The target is a KH domain-containing protein from Limosilactobacillus. The site considered here is a mostly helical surface, where nonpolar side chains lie between loops carrying arginine and other polar residues.

Target sequence: MTEPDTKALIKALVAPLVRQPDKIRIAESDQGKFHRFKLTVDRRDVGRIIGRQGHVVSALRTVIEGSRSRQSHQKKIRFTVHDYRH

Starting design, a helical minibinder of 63 residues: SRAERELRRLLRLAIAGLSKEELRRLERRVREAAEAAGRVGDPIARHLKEIAAFFARELAKFP

This is the structural model for those sequences.
């Protein structure tokens, strides 16, 4: 799956989970050993994306990062969420 | 709905390169996340259940 497909996948997974899907932003970086995608959502939606004990973000990471086989020649995907505490 | 069809299209493309074992692991982890969300009444549980069900159907297509 190419990078444009990964952004579309992230948006499709996240949009139904948030109150303000128009504020979804995805920053992409291909530096280092990972192909990185950083999700930003409205501040009040972050809790929905993280979920209790991180279960929601863990499931999102599983789907997004698991979309690229470990045997692929492409870099592994790293998915992170902007949590506004940093 | 149109949004659901687009998600399924993207999910199918995303998992096309996975082995049966990789897809089985992915389905299990999403299903477990859906169950955890359901225990606390989080509406994401329905969304995650639908994704897990889709992965389970794709998994059944392997020999």
């Amino acid at each position: 799956m190419t990078e444009p497909d990964t952004k579309a996948l992230i948006k499709a997974l996240v949009a139904p989970l948030v109150r303000q899907p128009d504020k979804i932003r995805i920053a992409e970086s291909d530096q280092g050993k990972f192909h990185r995608f950083k999700l930003t959502v409205d501040r009040r939606d972050v809790g929905r994306i993280i979920g209790r004990q991180g279960h929601v973000v863990s499931a999102l990471r599983t789907v997004i990062e698991g979309s690229r086989s470990r045997q692929s020649h492409q870099k592994k995907i790293r998915f992170t969420v902007h949590d506004y505490r940093h | 709905s149109r949004a659901e069809r687009e998600l399924r299209r993207l999910l199918r493309l995303a998992i096309a390169g996975l082995s049966k074992e990789e897809l089985r692991r992915l389905e299990r982890r999403v299903r477990e996340a859906a169950e955890a969300a359901g225990r606390v009444g989080d509406p994401i549980a329905r969304h995650l259940k639908e994704i897990a069900a889709f992965f389970a159907r794709e998994l059944a297509k392997f020999p």

All structures and binding outcomes here come from computation, and none has been measured. Each round makes one mutation in the reference, meaning the best binder so far.

Q: What does p.Asp42Trp do in the loop before the binder's third helix?

A: Predicted affinity is about unchanged, and the starting design remains the reference. Neither version can be placed reliably on the target, so there are no contacts to interpret.

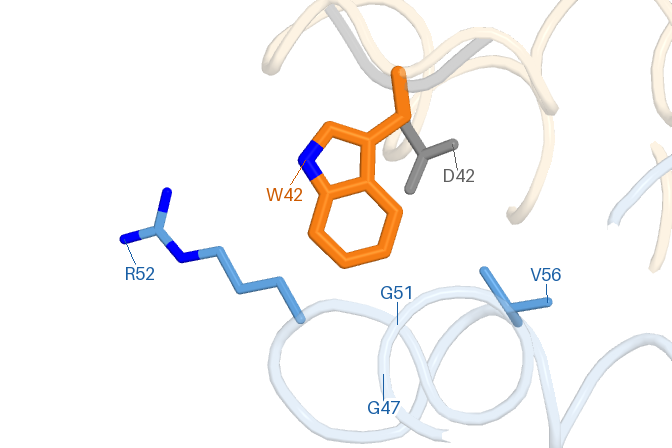
The p.Asp42Trp mutation with target Gly47, Gly51, Arg52 and Val56, showing the old side chain in gray, the new one in orange and target residues in blue. Only one of the repeated predictions is pictured each time, with dashes for its possible hydrogen bonds; only those that persist from model to model count as bonds in the text.

Q: How does p.Leu26Arg fare, putting a positive charge on the second helix?

A: It is roughly level with the reference by the score and is not kept. The binding arrangement stays uncertain with either residue.

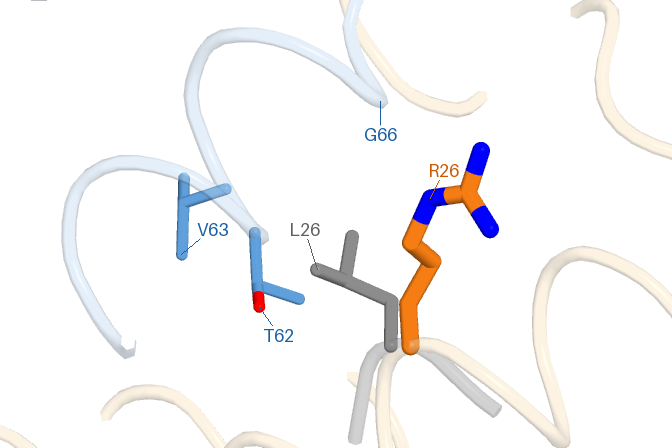
The p.Leu26Arg mutation with target Thr62, Val63 and Gly66.

Q: What follows from p.Leu48Lys in the third helix?

A: Predicted affinity falls, so leucine stays. Lysine puts a charge in place of a nonpolar group, but without a dependable model of either complex, the cause is unclear.

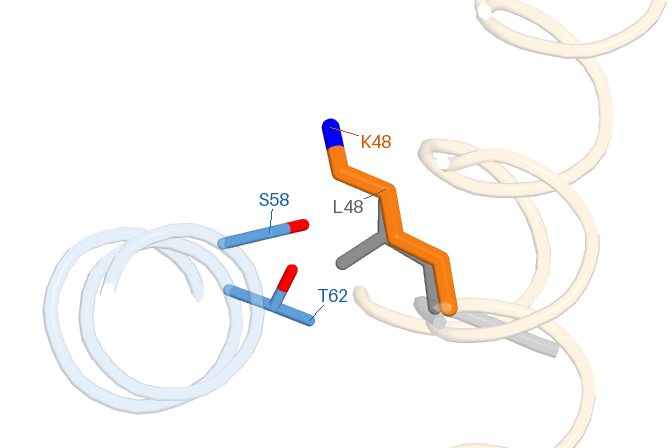
The p.Leu48Lys mutation with target Ser58 and Thr62, the old binder superimposed on the new pose.

Q: How does the neighboring mutation p.His47Tyr compare?

A: It is superior by the score and becomes the reference. The binder now takes up a definite position, with its Tyr47 hydrogen bonding to the backbone of target Leu13 and resting against target Leu17. Tyrosine reaches farther than histidine, and its ring and hydroxyl plausibly suit a nonpolar patch with an accessible backbone group.

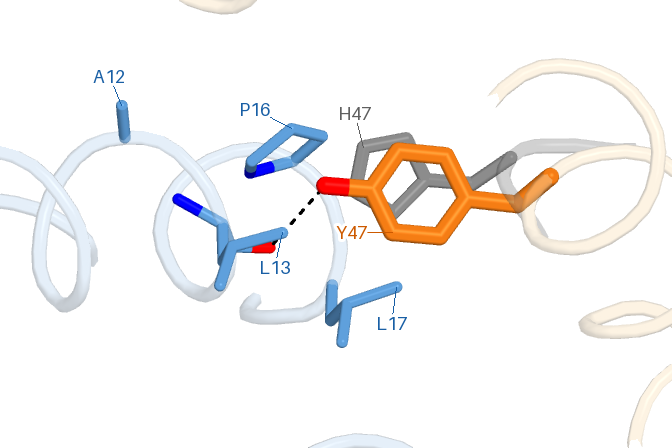
The p.His47Tyr mutation with target Ala12, Leu13, Pro16 and Leu17.

Q: What happens when p.Leu11Val shortens a side chain in the first helix?

A: Predicted affinity falls, and the mutation is dropped. Binder Leu11 lies against target Leu9, whereas the valine variant has no reliable placement. The shorter branch may not span the gap between the helices.

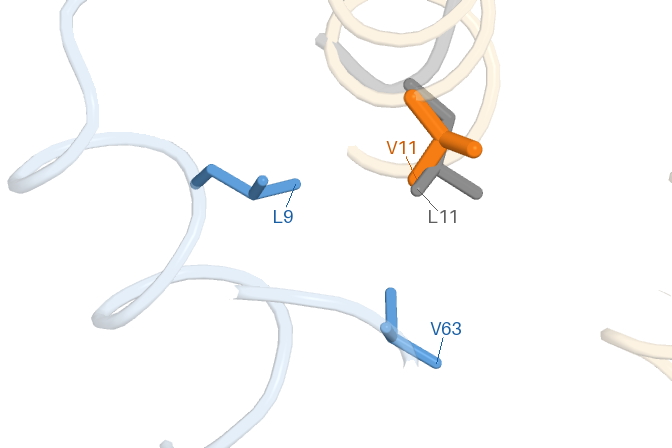
The p.Leu11Val mutation with target Leu9 and Val63.

Q: And p.Ile51Val, which removes one carbon in the third helix?

A: This variant is inferior by the score, so isoleucine stays. Binder Ile51 grazes target Leu13 and Val63, while valine keeps only the faint Val63 contact. Elsewhere, binder Ala36, Val40 and Phe55 gain contacts with target His55, Arg52 and Val63, respectively, but these apparently do not compensate.

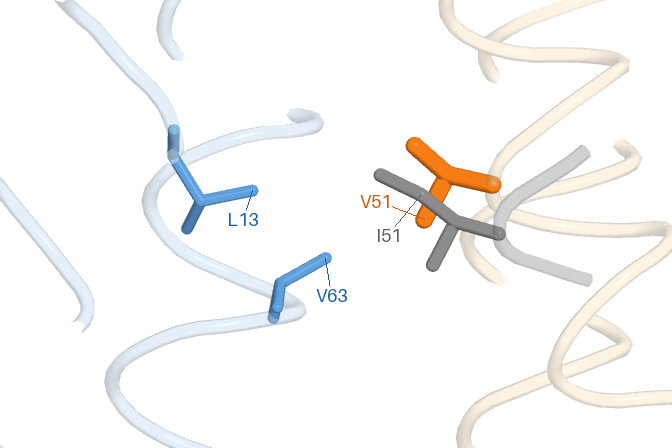
The p.Ile51Val mutation with target Leu13 and Val63.

Q: What does p.Leu18Glu do in the loop after the first helix?

A: Predicted affinity falls sharply, and the reference stands. Binder Leu18 only brushes target Gly66 and Arg68, yet with glutamate the whole placement becomes uncertain. Such light contacts hardly explain the loss; leucine may also support the binder's own fold.

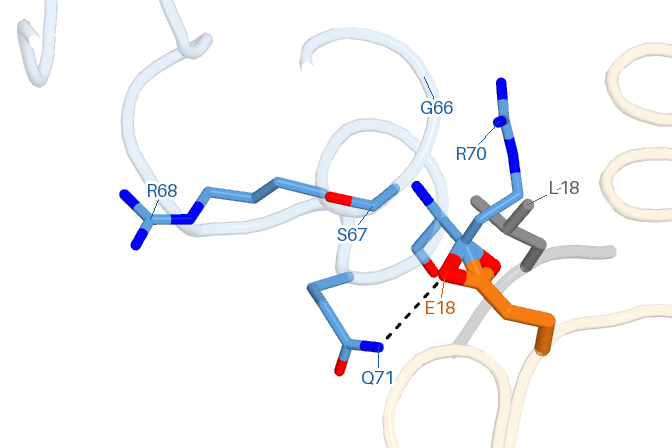
The p.Leu18Glu mutation with target Gly66, Ser67, Arg68, Arg70 and Gln71.

Q: What comes of reversing a charge in the second helix with p.Arg29Glu?

A: Predicted affinity rises greatly, making this the new reference. Both side chains lie against target Thr62, and binder Ala36, Val40 and Phe55 now meet target His55, Arg52 and Val63. The same additions appear with p.Ile51Val, so they are unlikely to be the whole explanation. A less positive binder may be better matched to this arginine-rich site.

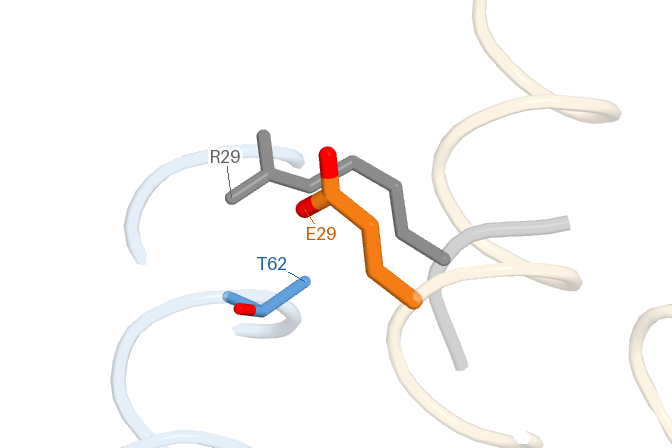
The p.Arg29Glu mutation with target Thr62.

Q: Farther along that helix, how does p.Ala36Gln fare?

A: By the score it is far inferior, and alanine stays. Either residue contacts target His55, which binder Val40 also touches in the variant. The contacts offer no clear cause, though glutamine may be too bulky for a close approach.

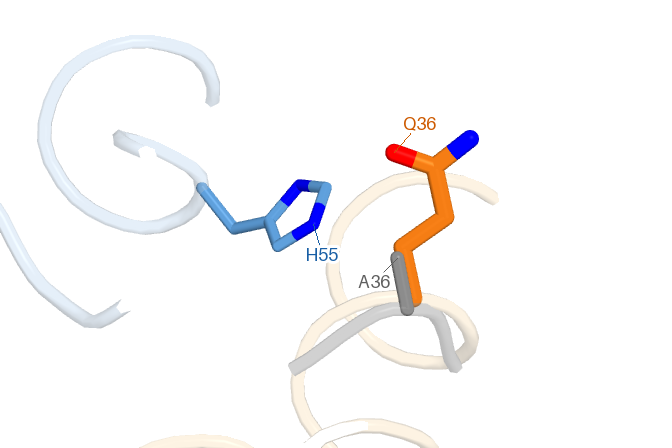
The p.Ala36Gln mutation with target His55.

Q: What is the effect of p.Glu22Ala, near the start of the second helix?

A: Predicted affinity falls steeply, so glutamate is retained. Binder Glu22 sits against target Ser69 and hydrogen bonds both to it and to the backbone of target Arg70. Alanine makes no lasting contact. Binder Leu18 also loses target Ser69, while target Arg52 loses its packing with binder Val40 and its backbone hydrogen bond with binder Asp42. This suggests that Glu22 helps position the entire binder.

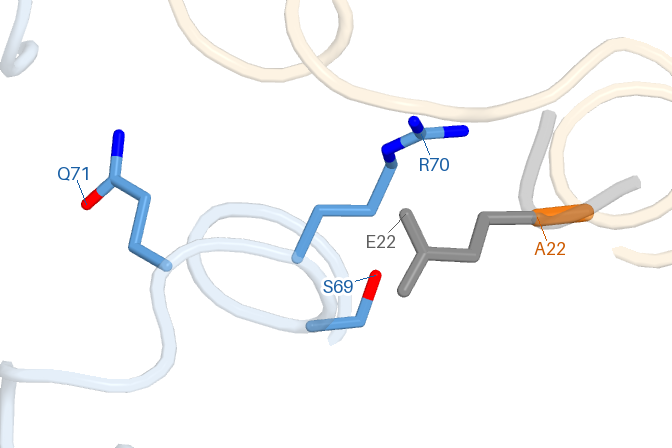
The p.Glu22Ala mutation with target Ser69, Arg70 and Gln71.

Q: What happens when p.Tyr47Phe removes a hydroxyl from the third helix?

A: The result is far inferior by the score and is discarded. Phenylalanine touches target Leu13, Pro16 and Leu17 but cannot make tyrosine's hydrogen bond to the Leu13 backbone. Binder Val30 and Ile44 gain contacts with target Thr62 and Arg48, while the Val40 packing and Asp42 hydrogen bond to target Arg52 disappear. The hydroxyl probably sets an alignment that the ring alone cannot hold.

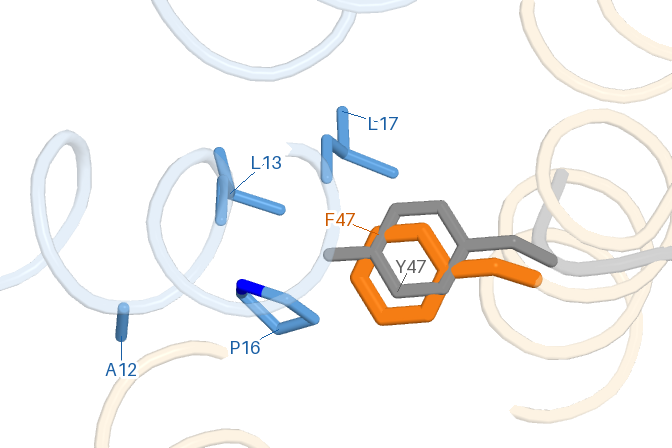
The p.Tyr47Phe mutation with target Ala12, Leu13, Pro16 and Leu17.

Q: How does p.Leu7Ile compare, exchanging isomers in the first helix?

A: There is a large fall in predicted affinity, and leucine stays. Binder Leu7 reaches target Ala12 and Leu13, but isoleucine reaches only Ala12. Branching nearer the backbone seems to spoil the fit despite the equal size.

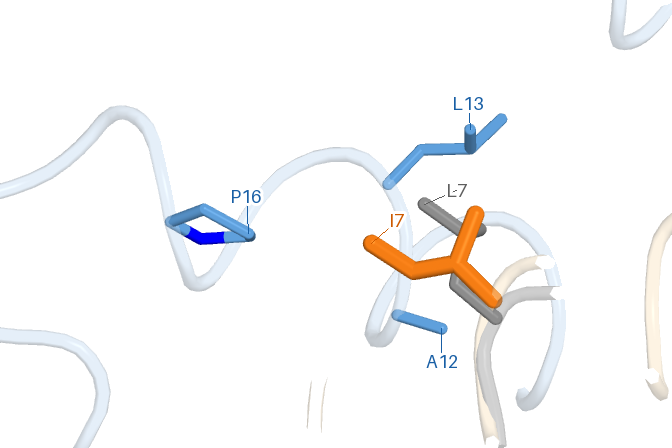
The p.Leu7Ile mutation with target Ala12, Leu13 and Pro16.

Q: Back in the binder's first loop, what does p.Leu18Arg do?

A: It is far inferior by the score and is not kept. In this reference, binder Leu18 rests on target Ser69; with arginine, no trustworthy arrangement emerges. Both charges fare poorly here, suggesting that leucine's nonpolar character is what matters.

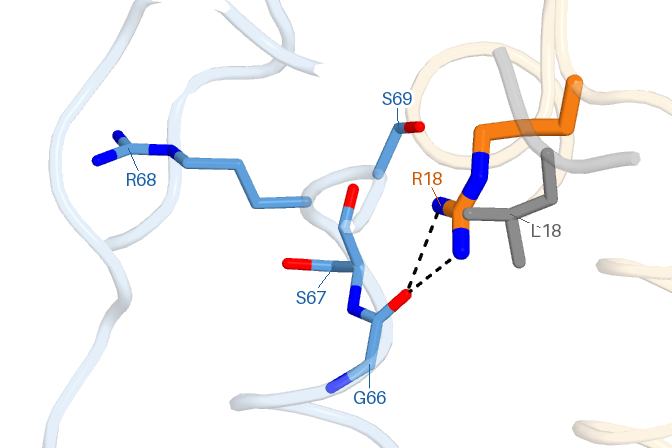
The p.Leu18Arg mutation with target Gly66, Ser67, Arg68 and Ser69.

Q: What follows when p.Ala33Ser adds a hydroxyl to the second helix?

A: Predicted affinity rises, and the variant becomes the reference. Serine sits against target Ala59 just as alanine does, while packing on target Thr62 passes from binder Glu29 to Val30. No new hydrogen bond to the target appears, so a subtle shift of the helix may account for the gain.

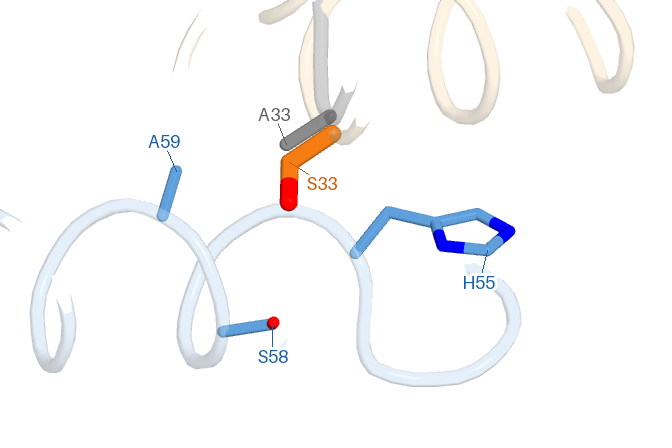
The p.Ala33Ser mutation with target His55, Ser58 and Ala59.

Q: How does p.Leu48Lys fare in the third helix of this reference?

A: Predicted affinity falls a long way, and leucine is again retained. Binder Leu48 nestles against target Val56 and Ala59, while the lysine variant cannot be positioned with confidence. Burying a charge against these nonpolar residues is probably costly.

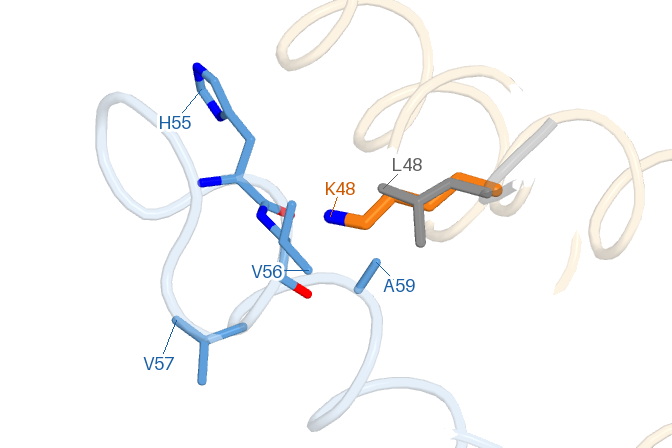
The p.Leu48Lys mutation with target His55, Val56, Val57 and Ala59, the variant superimposed on the earlier design's pose.

Q: What about p.Glu29Asp, a shorter acid in the second helix?

A: The two are about equal by the score, so glutamate stays. Each only skims target Thr62, and the loss of packing between binder Asp42 and target Arg52 has little apparent cost. This fits the idea that charge matters more than reach at this position.

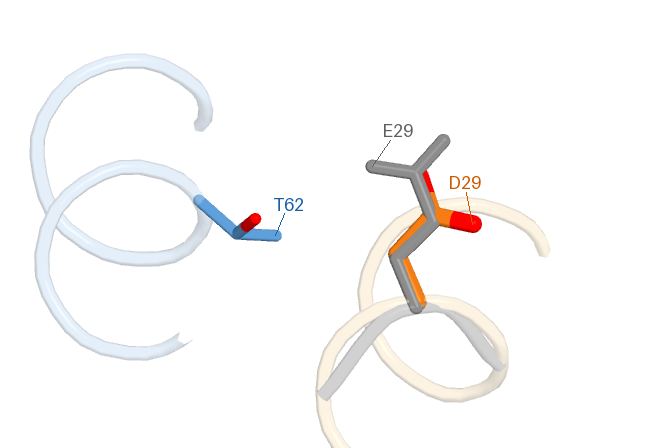
The p.Glu29Asp mutation with target Thr62.

Q: What does a larger ring in the third helix, p.Tyr47Trp, bring?

A: Predicted affinity falls heavily, leaving the reference unchanged. Tryptophan contacts target Leu13, Leu17 and Leu60 but gives up Pro16 and the hydrogen bond to the Leu13 backbone. Binder Glu29 regains target Thr62, and binder Asp42 stops packing against target Arg52. As in the phenylalanine round, nonpolar contact seems unable to replace that bond.

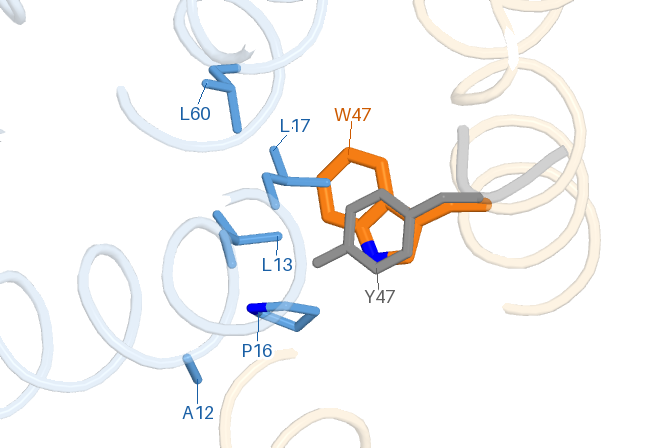
The p.Tyr47Trp mutation with target Ala12, Leu13, Pro16, Leu17 and Leu60.

The best design overall carries p.His47Tyr, p.Arg29Glu and p.Ala33Ser. It is far superior to the start by the score, and its interface is predicted with confidence.

Final sequence: SRAERELRRLLRLAIAGLSKEELRRLEREVRESAEAAGRVGDPIARYLKEIAAFFARELAKFP

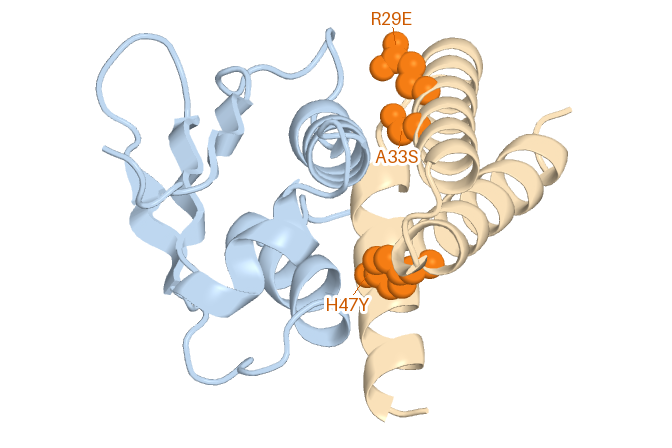
The final complex, with the target in pale blue, the binder in pale orange and side chains that differ from the start as orange spheres.

Against this target, the predictions favor a closely fitted nonpolar face. Binder Leu7 covers target Ala12 and Leu13, and binder Leu48 covers target Val56 and Ala59. Binder Leu10, Ile44 and Phe55 extend that face, though they are untested by mutation. Along the binder's second helix, Leu26 and Val30 meet target Thr62, and the small Ser33 and Ala36 are favored opposite target Ala59 and His55.

The predictions also favor hydrogen bonds to the target's backbone: from binder Tyr47 to target Leu13, and from binder Glu22 to target Arg70, alongside its bond to Ser69. Binder Asp42 adds another at target Arg52, which binder Val40 also engages. At binder position 29, either acid serves.

The changes to avoid in the binder, by these predictions, are a charge at 18 or 48, phenylalanine or tryptophan at 47, alanine at 22, glutamine at 36, and even the modest swaps to isoleucine at 7 or valine at 11 or 51.